A helical minibinder for an anti-sigma factor antagonist

A histidine stood among the leucines of one helix at the binding site of the target, an anti-sigma factor antagonist from a Solirubrobacterales bacterium. The site also took in a second helical stretch, bearing an arginine and more leucines, and loops that mixed acidic and nonpolar side chains. All structures and effects on binding described here came from computation rather than experiment.

Target sequence: MREEAAITVQDNLRVQVQVQDGLILLAVSGELDLASAPMLAEQLQRADEVDADVVLVDLRELDFMDSTGLHLLLKAHKRAQELGRRFVLVKGNKQIERLLSLTGVDEKLVIVDSPEELPSD

Starting binder, 90 residues: SEEEEELERERRYAEEFSRLLSRVAERGDLESLRELIRFIERKARDKNFVRLILGRFLRYVEEESSREGIFRRARIYHEAIRDIREFVRQ

In the starting design, the binder's helix 4 ran past that histidine, H71, and reached target L34 and L74. Binder helix 3 presented arginines to target E31 and D33, while helix 1 lay by target R98 and L102. Each variant was made from the template, meaning the best design up to that point.

The edit Y60→A, in binder helix 3, was predicted to make binding worse. The tyrosine had rested against L34 in a target loop, whereas alanine made no lasting contact. Removing the ring probably left that leucine less well covered. The starting design remained the template.

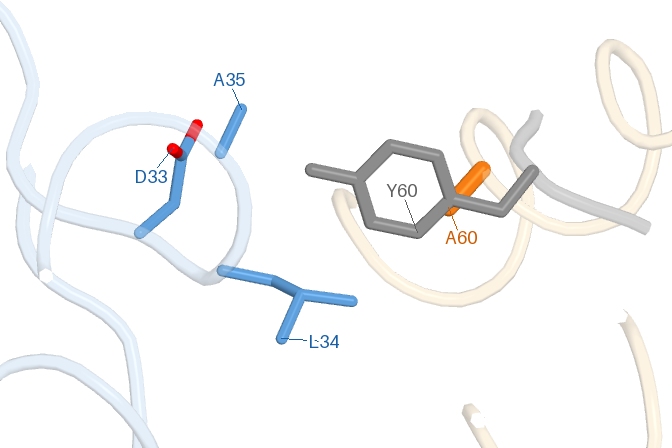
Binder edit Y60→A near target D33, L34 and A35, with the old side chain in gray, the new one in orange and target residues in blue. These views use one predicted model apiece and draw its polar contacts as dashes; only those that persist from model to model count as bonds in the text.

A variant combining E6→R and A14→F in helix 1 with K47→D in a loop scored above the template and replaced it. Where alanine had made no steady contact, F14 lay against target L102 and T103, and binder F49 now met L102 too. R6 leaned on target R98 despite their like charges, while position 47 stayed out of contact. Fuller burial of L102 was a plausible source of the gain, though the three edits came together and were all carried forward.

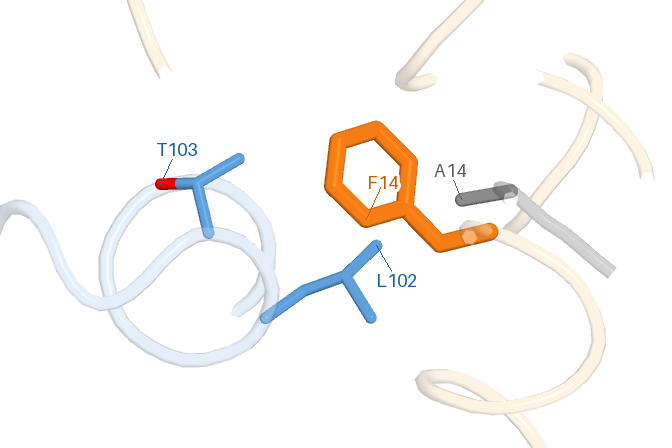
Binder edit A14→F beside target L102 and T103.

With L7→F in helix 1, the design scored about level with the template. Leucine had only grazed target S101 and L102, and phenylalanine pressed more fully against them. However, among other shifts, binder R11 lost its hydrogen bond to the S101 backbone. Gains and losses may have cancelled, and L7 was kept.

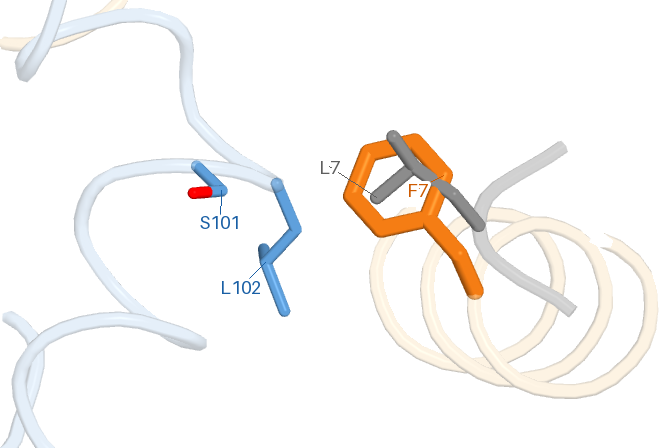
Binder edit L7→F beside target S101 and L102.

D83→G, in helix 4, made the design far less likely to bind, by the model. The aspartate had lain against target H71 and formed a hydrogen bond with it, but glycine scarcely reached the ring. A carboxylate is a good acceptor for a histidine NH, so losing that pairing probably mattered. Glycine may also have loosened the helix.

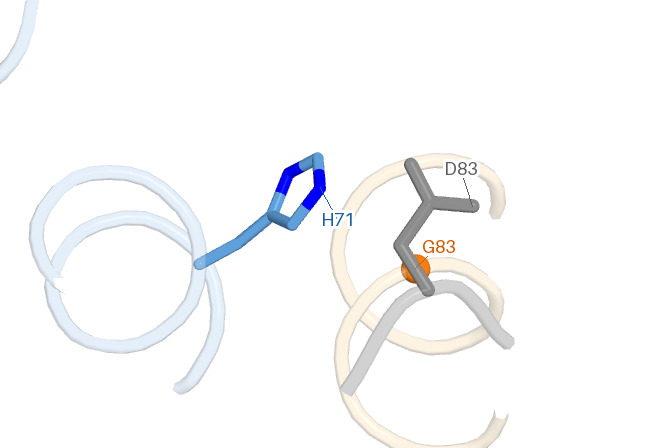
Binder edit D83→G with target H71.

The helix 3 edit L54→P left predicted binding about the same and was not adopted. Neither residue had a lasting contact with the target. Proline usually strains a helix, so this tolerance was weak evidence that a real protein would fold equally well.

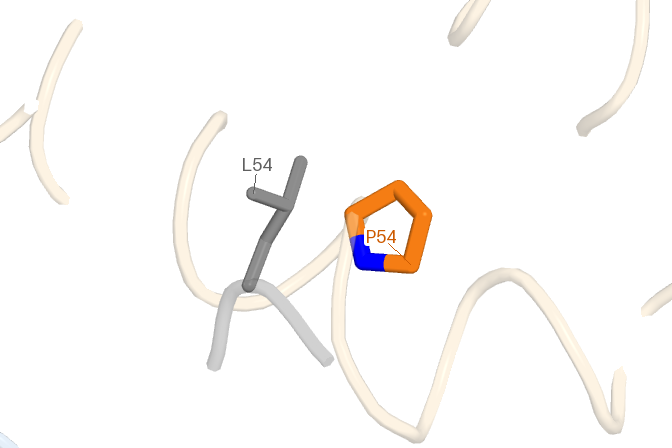
Binder edit L54→P, with no target residue near enough to draw.

E63→A, also in helix 3, was predicted to bind better, and this variant became the template. Position 63 had no steady contact before or after, and the one change elsewhere was the loss of a salt bridge from binder R56 to target D33. The contacts did not explain the improvement.

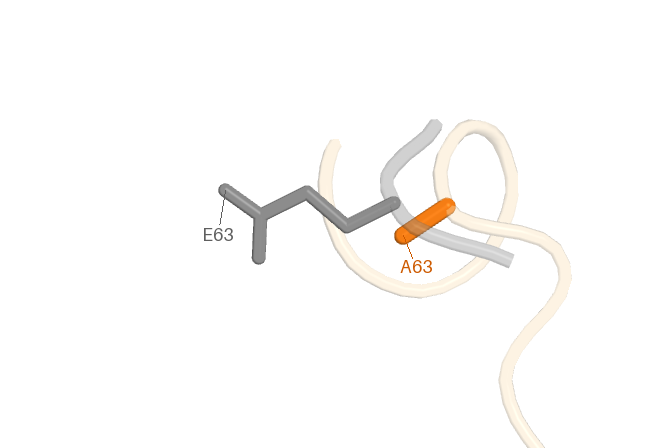
Binder edit E63→A, with no target residue close enough to appear.

Together, F49→A in helix 3 and D83→S and V88→L in helix 4 scored far below the template. Alanine gave up the contacts of F49 with target R98 and L102, and binder R11 also came away from L102. Serine preserved the hydrogen bond to target H71, while L88 stayed against target G104 and V105 and added a backbone hydrogen bond to K108. Uncovering L102 was one likely cost, but a neutral serine might also have been a weaker partner for the histidine.

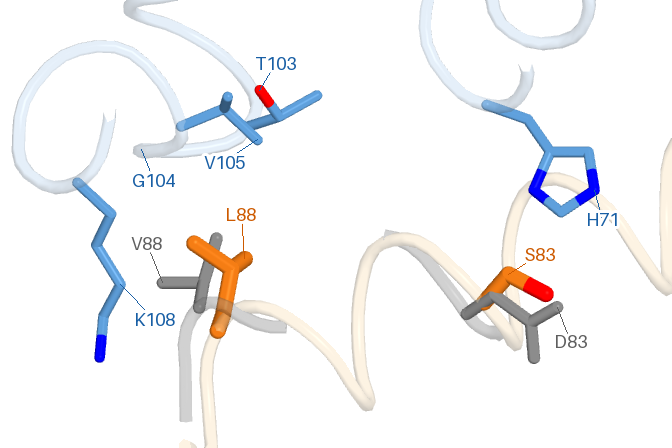
Binder edits V88→L and D83→S with target H71, T103, G104, V105 and K108.

On its own, D83→L in helix 4 was predicted to bind far worse. The model could no longer place the binder reliably, so the new contacts could not be read. Leucine resembles aspartate in shape and favors helices, but its side chain cannot form hydrogen bonds. Taken with the glycine variant, this suggested that target H71 needed a polar partner and that bulk alone would not serve.

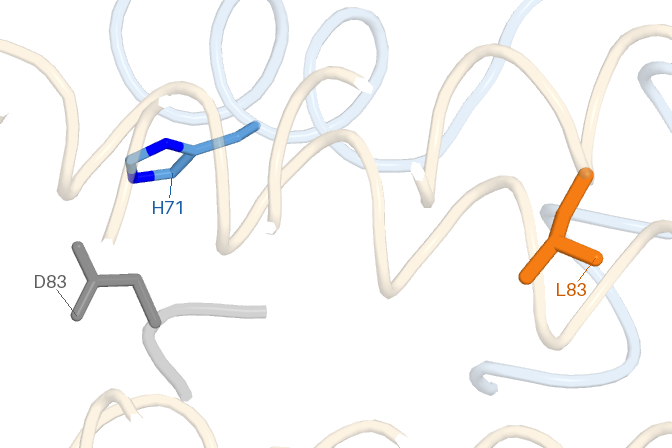
Binder edit D83→L near target H71, with the variant overlaid on the template's pose.

The variant carrying F14→H in helix 1 was less likely to bind, by the model. Histidine still touched target L102 but no longer reached T103. New polar contacts, from binder R56 to target D33 and from binder Y60 to the backbone of target A35, did not make up the difference. This single edit supported the idea that the surface around L102 suited a larger, less polar ring at position 14.

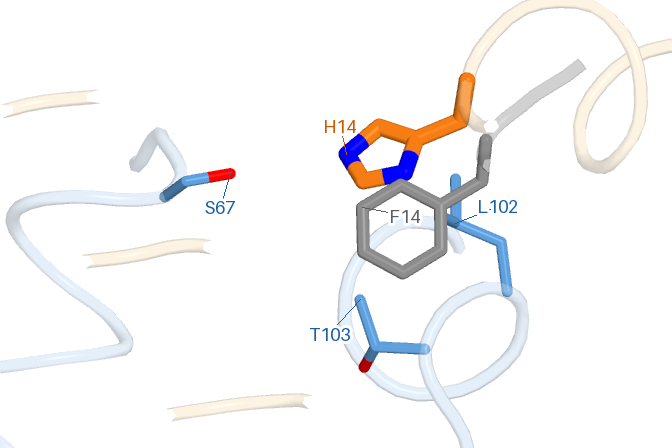
Binder edit F14→H with target S67, L102 and T103.

N48→H and R51→I in helix 3, joined by D83→I and F87→I in helix 4, scored far below the template. No dependable arrangement of the complex emerged. In the template, N48 had merely brushed target R98, but R51 had formed a salt bridge with target E31, D83 had bonded to H71, and F87 had sat among L74 and its neighbors. The isoleucines removed charged partners and a broad ring at once, so the loss could not be assigned to any one edit.

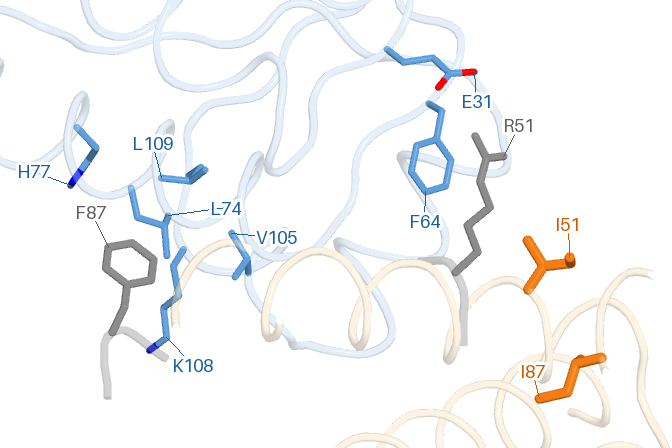
Binder edits F87→I and R51→I, overlaid on the template's pose, with target residues including E31, F64, L74 and V105.

When F87→G was made alone in helix 4, predicted binding was far worse. The phenylalanine had filled a patch formed by target L74, H77, V105, K108 and L109, while glycine only skimmed L74 and K108. This largely nonpolar patch appeared to need a substantial side chain over it, although glycine's flexibility could have added to the cost.

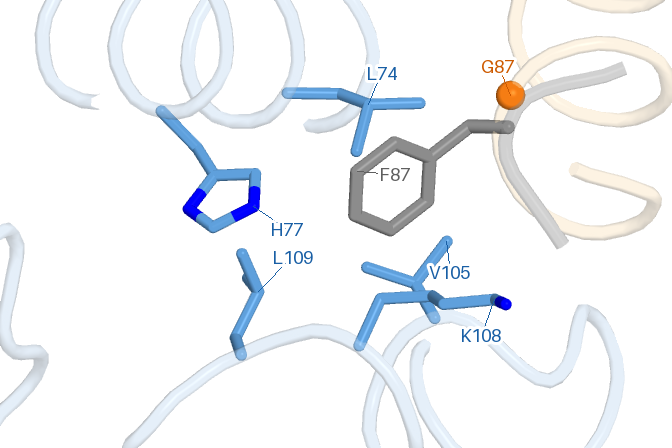
Binder edit F87→G among target L74, H77, V105, K108 and L109.

A variant with R11→Y in helix 1, I53→L in helix 3 and I84→Y in helix 4 was far less likely to bind, by the model. Y11 stayed against target L102 but lacked arginine's hydrogen bond to the S101 backbone. L53 traded a backbone hydrogen bond with target S67 for contact with D66 and L99. Y84 kept target L70, L74 and T103 but also lost S67. The missing hydrogen bonds, or a tyrosine too bulky for isoleucine's place, could have been responsible.

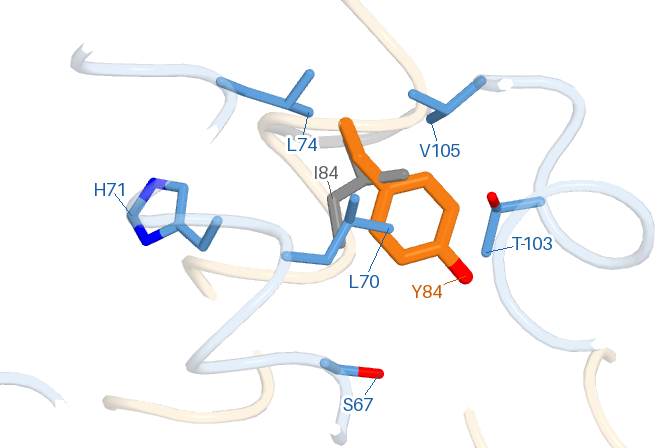
Binder edit I84→Y with target S67, L70, H71, L74, T103 and V105.

F87→Y in helix 4 made no appreciable difference to the score. Tyrosine remained against target L74, H77 and K108 and added a hydrogen bond to H77, while losing V105 and L109. Either aromatic ring seemed adequate, with the polar gain perhaps balancing the nonpolar loss. The template kept phenylalanine.

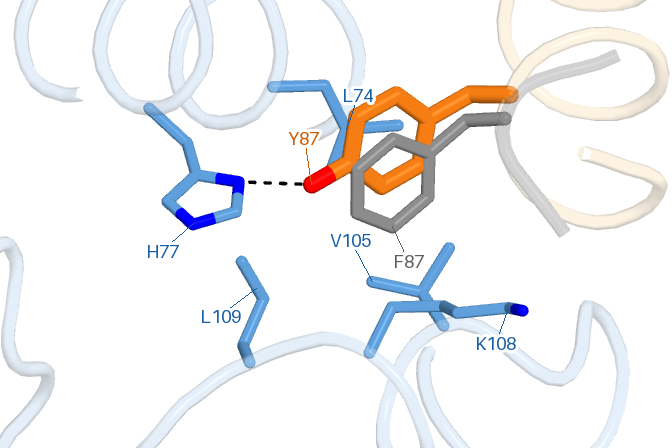
Binder edit F87→Y among target L74, H77, V105, K108 and L109.

The helix 3 edit R56→A scored far below the template. Arginine had formed a salt bridge with target E31. Alanine touched target D33 and made a backbone hydrogen bond to D66, but offered no charge to these acidic loops. A long, positive side chain was probably what this part of the site required.

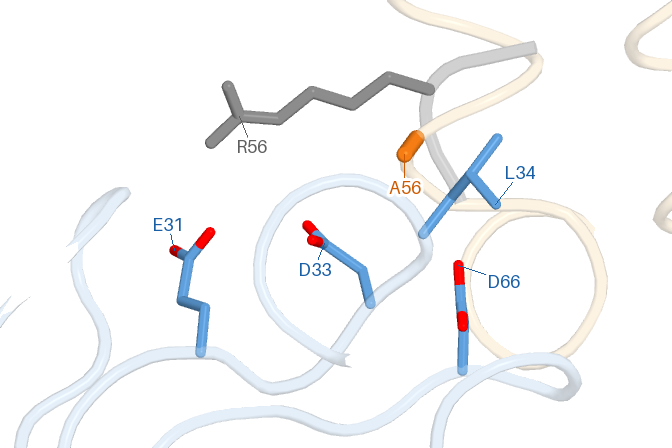
Binder edit R56→A with target E31, D33, L34 and D66.

The combination of E10→D and S18→G in helix 1, K43→I in helix 2 and V50→W in helix 3 was predicted to bind better, and all four edits entered the template. D10 kept the salt bridge to target R98 and also touched L102. W50 reached L102 as well, which valine had not, while positions 18 and 43 stayed off the interface. Binder F49 gained contact with target Q95 and L99, although binder Y77 lost its hydrogen bond to target D66. Closer packing around L102 was a reasonable explanation, but no edit could be credited separately.

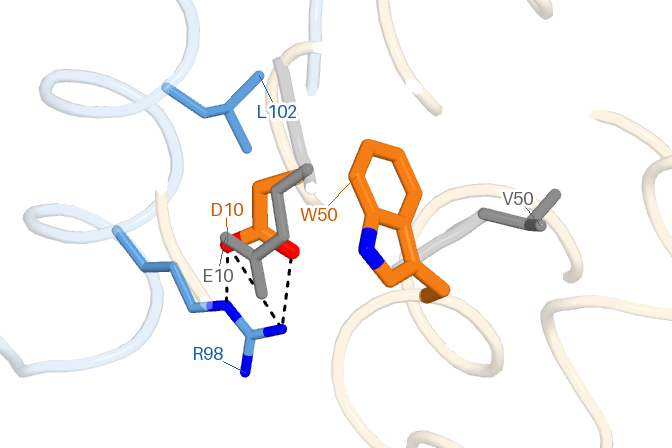
Binder edits E10→D and V50→W with target R98 and L102.

D10→E in helix 1, F49→P in helix 3 and D83→I in helix 4 gave a design far less likely to bind, by the model. Its position on the target was too uncertain to interpret. Glutamate had served at position 10 in earlier templates, so suspicion fell on the other edits. Proline removed the ring that had covered target Q95, R98, L99 and L102, and isoleucine could not supply the hydrogen bond to H71.

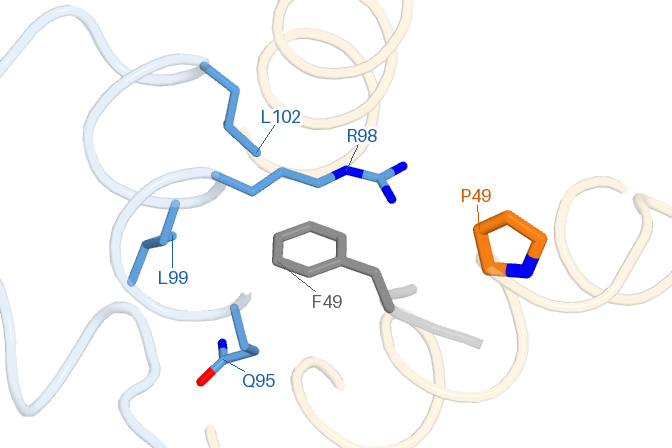
Binder edit F49→P, overlaid on the template's pose, with target Q95, R98, L99 and L102.

With R11→V and F14→T in helix 1 and F49→Y in helix 3, the variant scored far below the template. V11 hardly reached target L102, and T14 kept L102 but lost T103. Y49 retained most of phenylalanine's contacts, with a hydrogen bond to the backbone of target L99 in place of packing there. The shorter helix 1 side chains probably covered the target less well, echoing the histidine at position 14, though a cost from tyrosine could not be excluded.

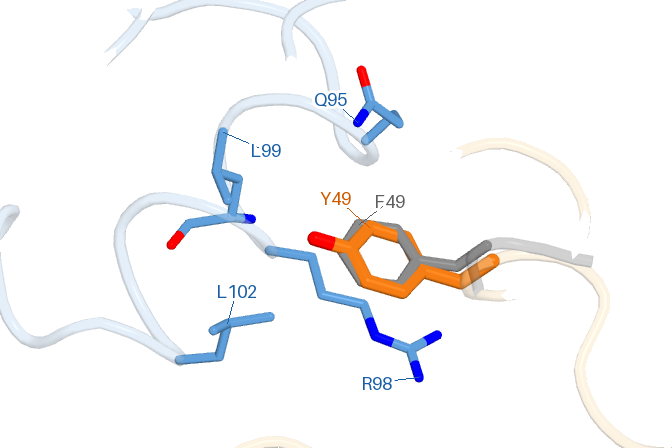
Binder edit F49→Y with target Q95, R98, L99 and L102.

The single edit F49→D in helix 3 was predicted to bind worse. Aspartate stayed against target Q95 and R98 and formed a salt bridge with the arginine, but it lost L99 and L102. Nearby, binder I53 came away from target F64 and D66. The new charge pair apparently did not repay the lost nonpolar contact, and F49 was retained.

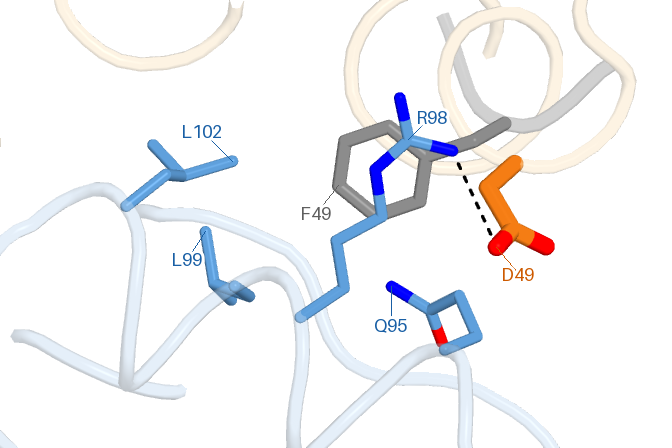
Binder edit F49→D with target Q95, R98, L99 and L102.

The best design overall therefore carried E6→R, E10→D, A14→F, S18→G, K43→I, K47→D, V50→W and E63→A. It scored far above the starting design, and its interface was predicted with confidence.

Final binder: SEEEERLERDRRYFEEFGRLLSRVAERGDLESLRELIRFIERIARDDNFWRLILGRFLRYVEAESSREGIFRRARIYHEAIRDIREFVRQ

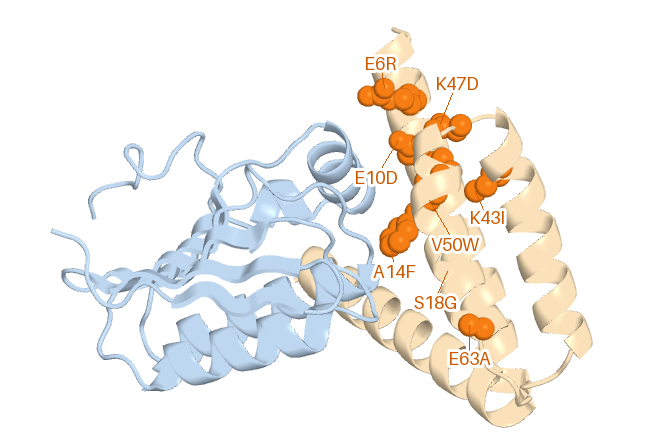
The whole final complex, with the target in pale blue, the binder in pale orange and side chains that differ from the start as orange spheres.

For this target, the predictions favored broad nonpolar cover combined with well-placed polar partners. On binder helix 4, they favored aspartate at position 83 to bond with target H71, and phenylalanine or tyrosine at 87 to cover the patch around target L74. On helix 3, they favored arginine at 56 facing target E31 and D33, and tyrosine at 60 against L34. Around target L102, they favored phenylalanines at binder positions 14 and 49. Binder W50, I84, R11 and an acidic residue at 10 also belonged to the best interface, but were never tested singly.

The predictions disfavored glycine or a nonpolar side chain at binder position 83, stripping the side chains at 56, 60 or 87, and putting smaller polar residues at 14 or 49. An added hydrogen bond or salt bridge brought no predicted gain in the single edits where it came at the expense of nonpolar packing.